Stepwise mutation of a minibinder against the phosphatase NudJ

The target is the phosphatase NudJ from Pseudomonadota: MSERWKPNVTVAALIDKVVDGEQRFLLVEEHTVDGLRLNNPAGHLNPGETLLQGVSREVLEETGCVFVPTQLVGVYLSRVYRQASGEDITYLRFAFAGTASSPQPGWVLDDGVVRTLWMTPAEIRASVHRHRNPLLLRGIEDHLAGKRYPLDMLTVDPSVFAPQIKA

The starting minibinder is: MSEREEEDANRARFLELALEARKATEGFGFPTTASVSPAEFFAVIFRVILRRRLKREGVPLTDEIKALLRR

Nothing here is measured in a laboratory: every structure and every effect on binding is a computed prediction.

The first step introduces F28->W/A34->I/R52->H. In the binder's loop, F28 rests against target V66 and Q104, and A34 grazes target V68. R52, on helix 2, lies against target W107 and hydrogen bonds to the backbone of target V108. These changes decrease the predicted affinity and are dropped. The variant cannot be placed reliably, so its contacts are unknown, although histidine may be too short to replace arginine.

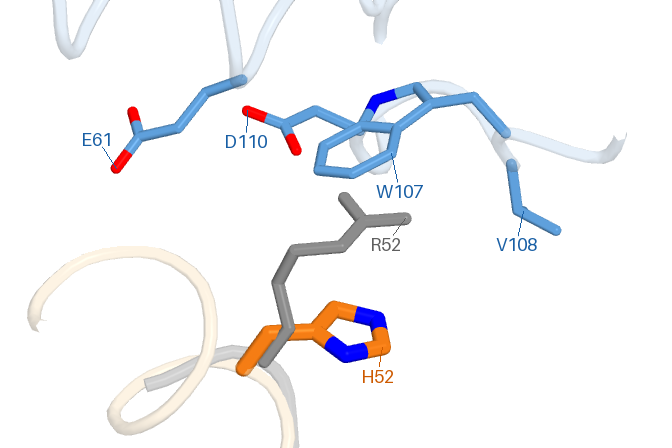
R52->H laid onto the earlier pose near target E61, W107, V108 and D110, with the old side chain gray, the new one orange and target residues blue. Here and below, any dashes link polar atoms that lie close in one sampled model; only those that persist from model to model count as bonds in the text.

The next step, I45->L/R51->A/R52->M, lies within helix 2, where I45 brushes target L60, R51 has no steady partner and R52 meets target W107 and V108. I read the prediction as a large loss for binding. Again no dependable pose emerges. Methionine is long but cannot donate arginine's hydrogen bonds, which may contribute.

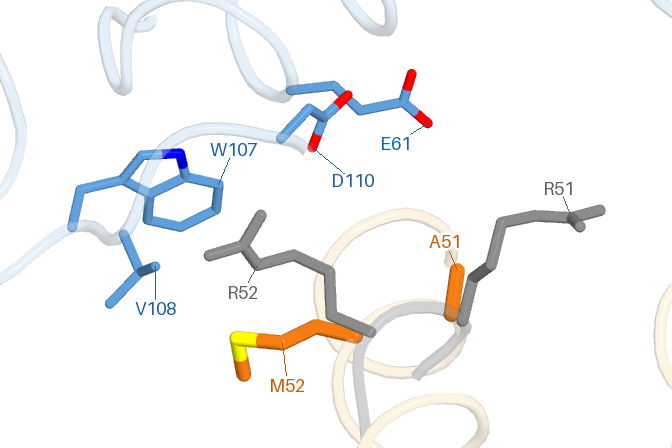
R52->M/R51->A laid onto the earlier pose near target E61, W107, V108 and D110.

G29->E/T33->G/D63->P alters two loop positions and one in helix 3, none in steady contact with the target. Predicted binding after this step is much stronger, and all three mutations are kept. The pose shifts, and the backbone of E29 hydrogen bonds to target Q104. Binder F28 gains target L60 and W107, while binder F30 replaces F28 and F41 against target V66. G33 and P63 make no lasting contact, so the gain may reflect a better seated loop.

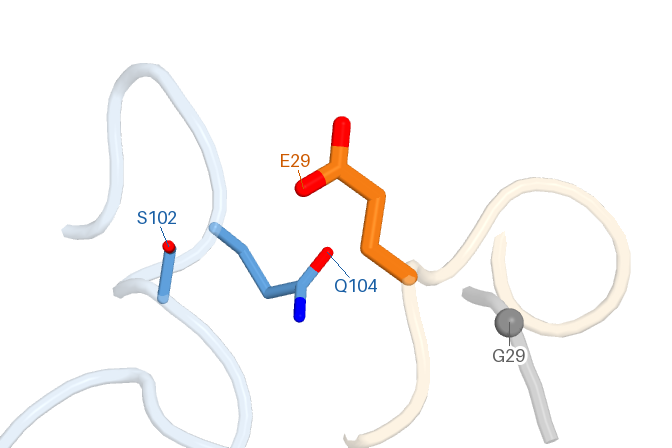
G29->E near target S102 and Q104, with the old binder laid onto the new pose.

F30->L/P31->F/A34->I acts on that loop. F30 lies against target V66, P31 nestles among target V66, V68, T99, A100 and S101, and A34 grazes target T99. Against the best design so far, the variant is predicted to be a much poorer binder, and its placement is uncertain. A compact, rigid proline plausibly suits this site better than a bulky phenylalanine.

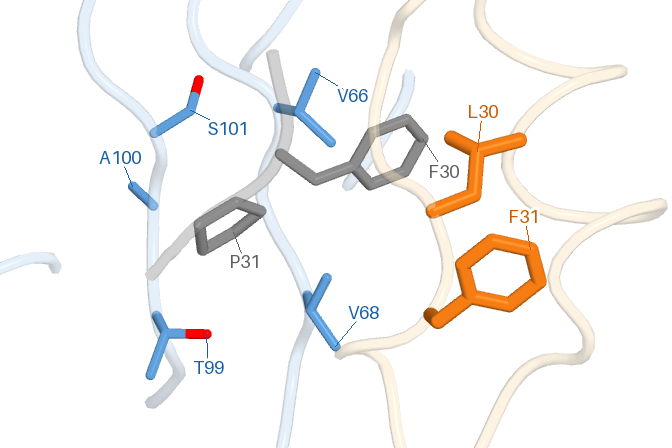
P31->F/F30->L laid onto the earlier pose near target V66, V68, T99, A100 and S101.

The following step is E29->Y/I45->V/R52->E. E29 bonds to target Q104, and I45 contacts target L60 and V66. R52 now hydrogen bonds to the backbones of target E61 and V108, lies against target W107 and forms a salt bridge with target D110. The computed advantage goes to the best design so far, by a wide margin. In a different pose, Y29 skims target S102, V45 retains only target V66 and E52 meets target L60. Placing a negative charge near acidic residues and backbone carbonyls is a likely cause.

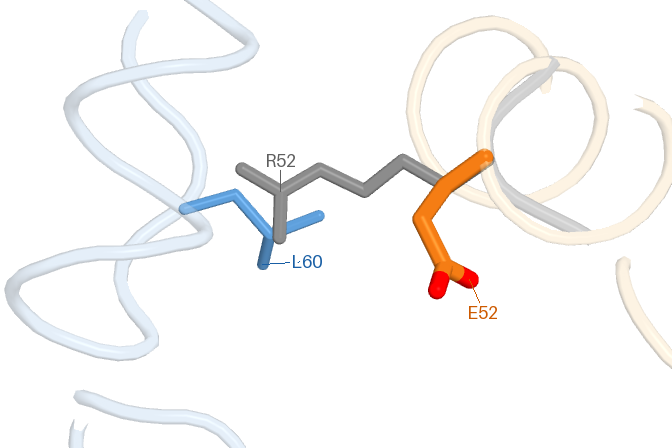
R52->E near target L60, with the old binder laid onto the new pose.

In S35->G/V36->M/F41->A, loop residue S35 has no steady partner, its neighbor V36 touches target V68, and F41 on helix 2 covers target S56, V68 and P69. With these mutations the binder is expected to bind more strongly, and they are carried forward. A41 leaves the interface, while M36 spreads across target Q53, S56, V68 and P69, apparently taking over the phenylalanine's role. G35 and T32 form backbone hydrogen bonds with target P69 and T99, respectively. F28 trades target L60 for V66, F30 loses that valine, and E29 loses its bond to target Q104. Flexible glycine may help the loop settle, but no mutation can be credited alone.

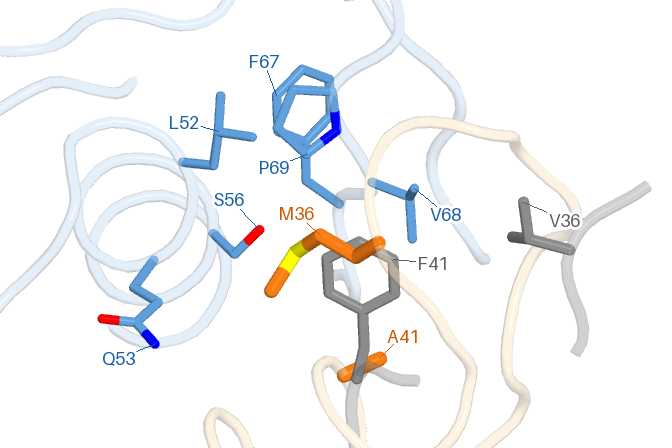
V36->M/F41->A near target Q53, S56, V68 and P69, with the old binder laid onto the new pose.

Next comes F28->L/I45->S/R52->E. F28 contacts target V66, Q104 and W107, I45 contacts target L60 and V66, and R52 engages target E61, W107 and V108. The combination lowers the binder's predicted affinity. L28 loses the tryptophan, S45 only skims its hydrophobic partners and E52 has no stable contact, although F30 regains target V66. Lost nonpolar packing and lost hydrogen bonds could both contribute.

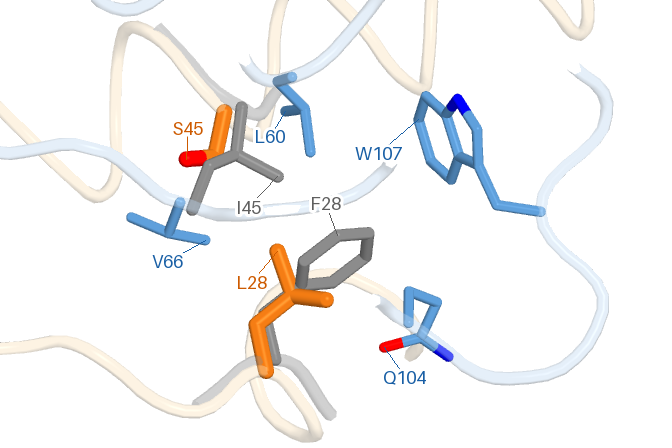
F28->L/I45->S near target L60, V66, Q104 and W107.

I45->V on its own removes one carbon from the helix 2 side chain facing target L60 and V66. As I see it, the prediction is a gain for binding, and valine is retained. V45 keeps both partners, and binder F30 returns to target V66. The smaller side chain may let the loop close in, though the contacts do not settle this. Valine was therefore probably not to blame when it accompanied E29->Y/R52->E.

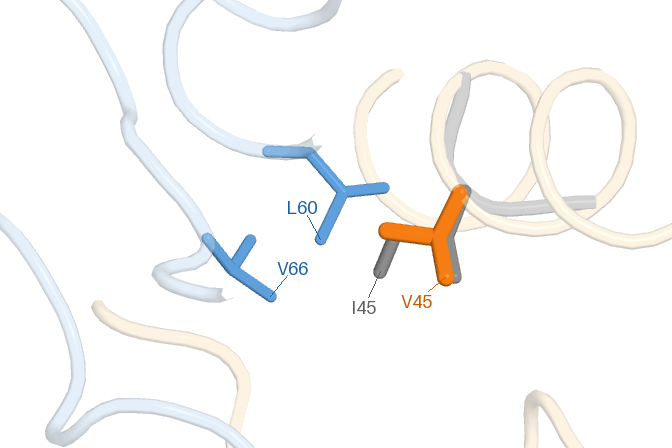
I45->V beside target L60 and V66.

F30->I/M36->V/V45->M changes three hydrophobic residues: F30 on target V66, M36 across target Q53, S56, V68 and P69, and V45 on target L60 and V66. Modelled binding afterwards is much weaker. M45 keeps its partners, but I30 makes only glancing contact and V36 reaches only target V68. The hydrogen bonds from E29 to target S102 and from G35 to target P69 disappear, while P31 gains target S101 and I49 gains target W107. With F41 already gone, valine at 36 probably leaves its patch largely uncovered.

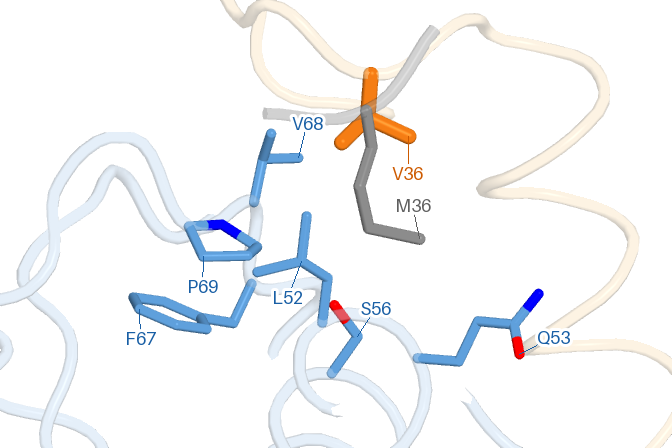
M36->V near target Q53, S56, V68 and P69.

S37->T/E64->D/A67->L involves one loop residue and two in helix 3, all without steady target contacts. Relative to the best design so far, the variant is predicted to be an essentially unchanged binder, and it is not adopted. L67 reaches target P163, but this peripheral contact seems to add little.

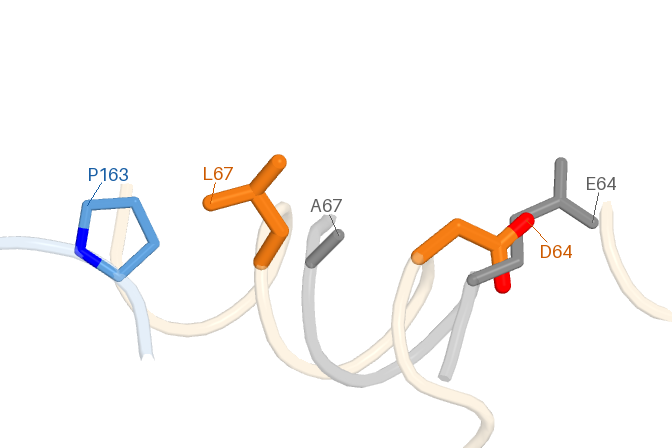
A67->L/E64->D with target P163.

In F28->V/E29->K/R70->H, F28 starts against target V66, Q104 and W107. E29 touches target S101 and hydrogen bonds to the backbone of target S102, and R70 in helix 3 grazes target P163. The predicted comparison favors the best design so far. V28 keeps only target Q104, K29 merely brushes target V66 and S101, and H70 has no lasting partner. Valine is probably too small to span the ring's site, and the lost hydrogen bond may add to the cost.

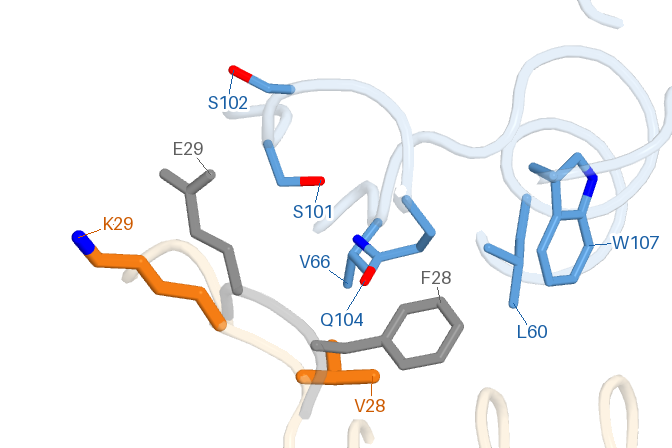
F28->V/E29->K near target V66, S101, S102, Q104 and W107.

The step P31->A/M36->A/R70->M replaces the proline among target V66, V68, T99 and A100, the methionine over target Q53, S56, V68 and P69, and the arginine skimming target P163. So mutated, the binder is expected to bind much less strongly. A31 makes only faint contacts, A36 keeps just target V68 and M70 brushes target G48. I49 gains target W107, but E29 loses target S101 and S102, and T32 loses its bond to target T99. The alanines likely remove both packing and the support that positions the loop.

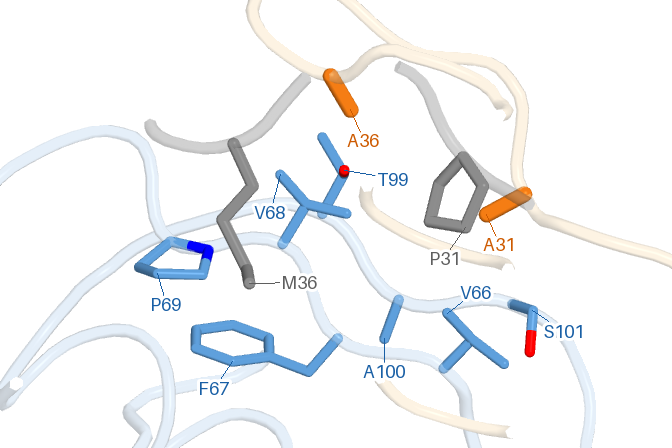
P31->A/M36->A near target V66, V68, P69, T99 and A100.

E29->D/V45->A/R52->Y alters the binder's contacts with target S101 and S102, with target L60 and V66, and with target E61, W107 and V108, respectively. These changes sharply decrease the predicted affinity. Without a trustworthy pose, the cause stays open. Alanine may underfill its site, and tyrosine lacks arginine's charge and multiple hydrogen bond donors.

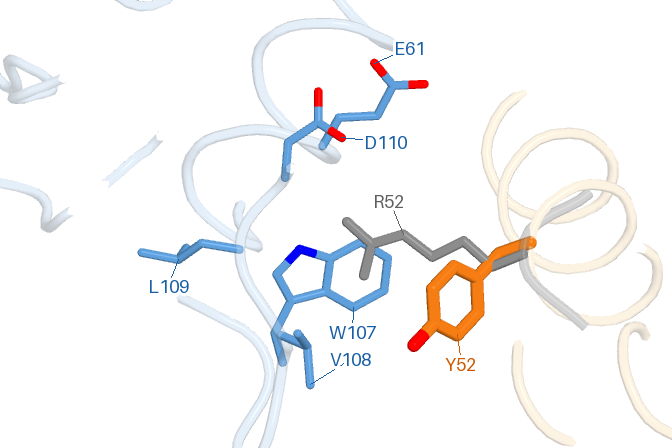
R52->Y laid onto the earlier pose near target E61, W107, V108 and D110.

F28->L/F30->W/G35->K changes the two loop phenylalanines that share target V66 and the glycine bonded to target P69. To my reading, this is a predicted loss for binding. The pose shifts, taking L28 to target S101 and W30 to target V68. K35 lies against target L52 and L151 and hydrogen bonds to the backbones of target L151 and L154. Despite these and other new contacts, E29 loses target S101 and S102 and P31 loses target V66, suggesting that the loop has left a better seat.

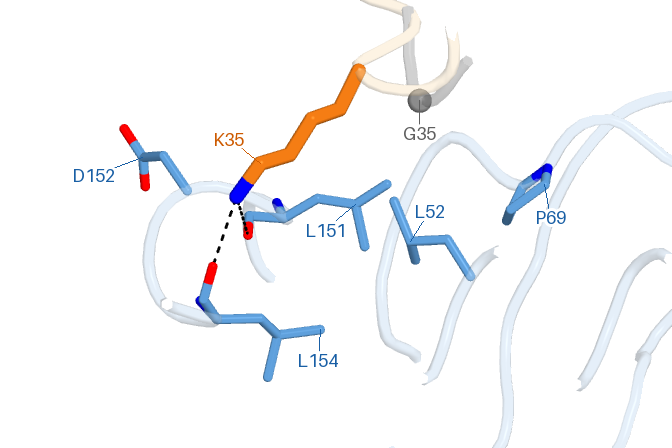
G35->K near target L52, P69, L151 and L154.

F28->H/E29->D/R52->K makes chemically similar substitutions at the ring against target V66, Q104 and W107, the acid bonded to target S102, and the base bonded to target E61 and V108. Computed binding after the step is weaker. H28 keeps all three partners and I49 gains target W107. However, D29 retains only target S101, and K52 keeps target W107 and V108 but loses the bond to E61. Preserving charge appears insufficient, perhaps because reach and hydrogen bond geometry also matter.

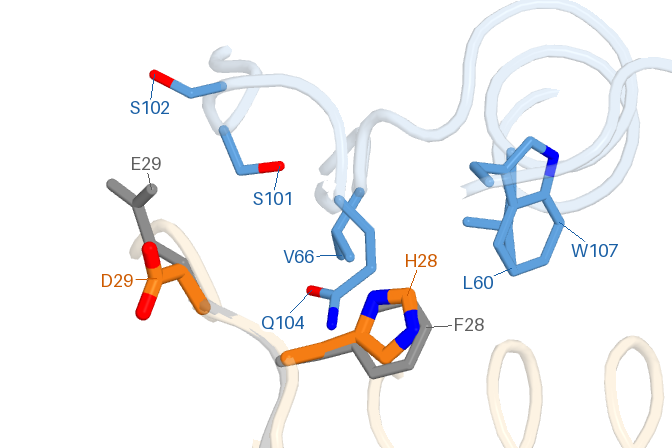
F28->H/E29->D near target V66, S101, S102, Q104 and W107.

In T32->S/E57->A/L69->I, loop residue T32 hydrogen bonds to target T99, whereas E57 in helix 2 and L69 in helix 3 have no steady partners. Set against the best design so far, the variant is predicted to bind about equally well, and it is not kept. S32 preserves the bond, presumably because it comes from the backbone, and the other two positions stay out of the interface.

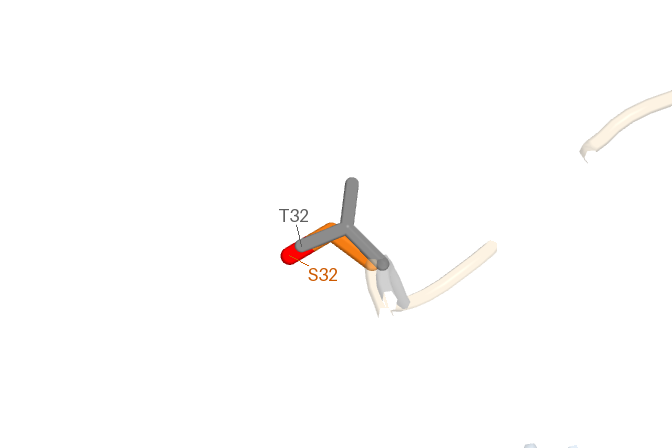
T32->S, with no target residue close enough to be drawn.

E3->K/E6->R/A34->P reverses two charges on helix 1, which make no steady target contact, and replaces a loop alanine grazing target P69 and T70. The prediction is effectively a tie with the best design so far, which stands. P34 settles against target T70 without evident benefit, and the reversed charges remain unengaged.

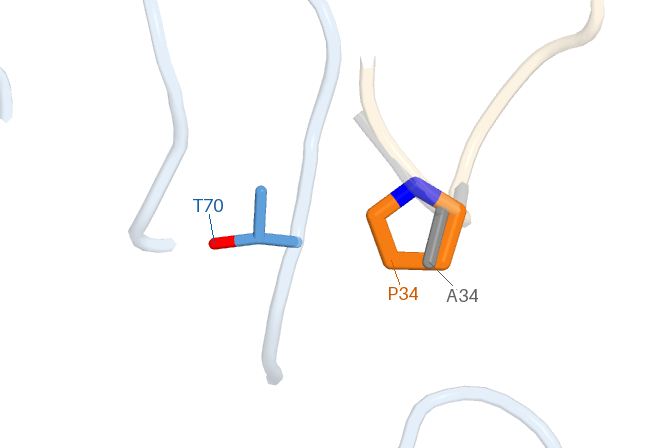
A34->P beside target T70.

The best design overall carries G29->E/T33->G/S35->G/V36->M/F41->A/I45->V/D63->P. It has a confidently modelled interface and is predicted to bind much more strongly than the starting design.

Its sequence is: MSEREEEDANRARFLELALEARKATEGFEFPTGAGMSPAEAFAVVFRVILRRRLKREGVPLTPEIKALLRR

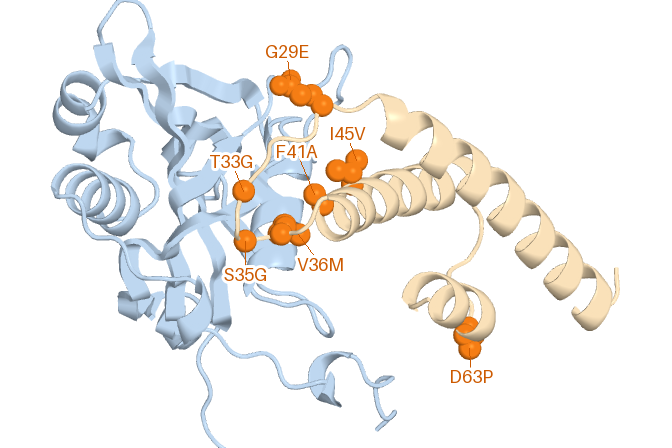
The final complex, with the target pale blue, the binder pale orange and side chains that differ from the start as orange spheres.

The predictions favor a binder that covers the nonpolar surface around target L60, V66, V68 and W107 with a loop and one helix. In the loop, they favor phenylalanines at 28 and 30, glutamate at 29 to reach the backbone of target S102, and a compact proline at 31. Glycine at 35 and a long methionine at 36, paired with alanine at 41, suit the patch around target P69. Position 32 contributes through its backbone and accepts threonine or serine.

On helix 2, valine is preferred to isoleucine at 45, the only preference tested in isolation. V44 and V48 also carry the interface, between them contacting target Q53, S56, R57, L60, E61 and W107, but are never varied. Arginine at 52 suits the backbone carbonyls of target E61 and V108, and every variant replacing it fares worse, though always alongside other mutations.

The predictions thus argue against shortening M36, replacing P31 or the loop phenylalanines, and removing or reversing the charge at 52. Extra contacts at the rim, such as those with target T70 or P163, bring no predicted gain.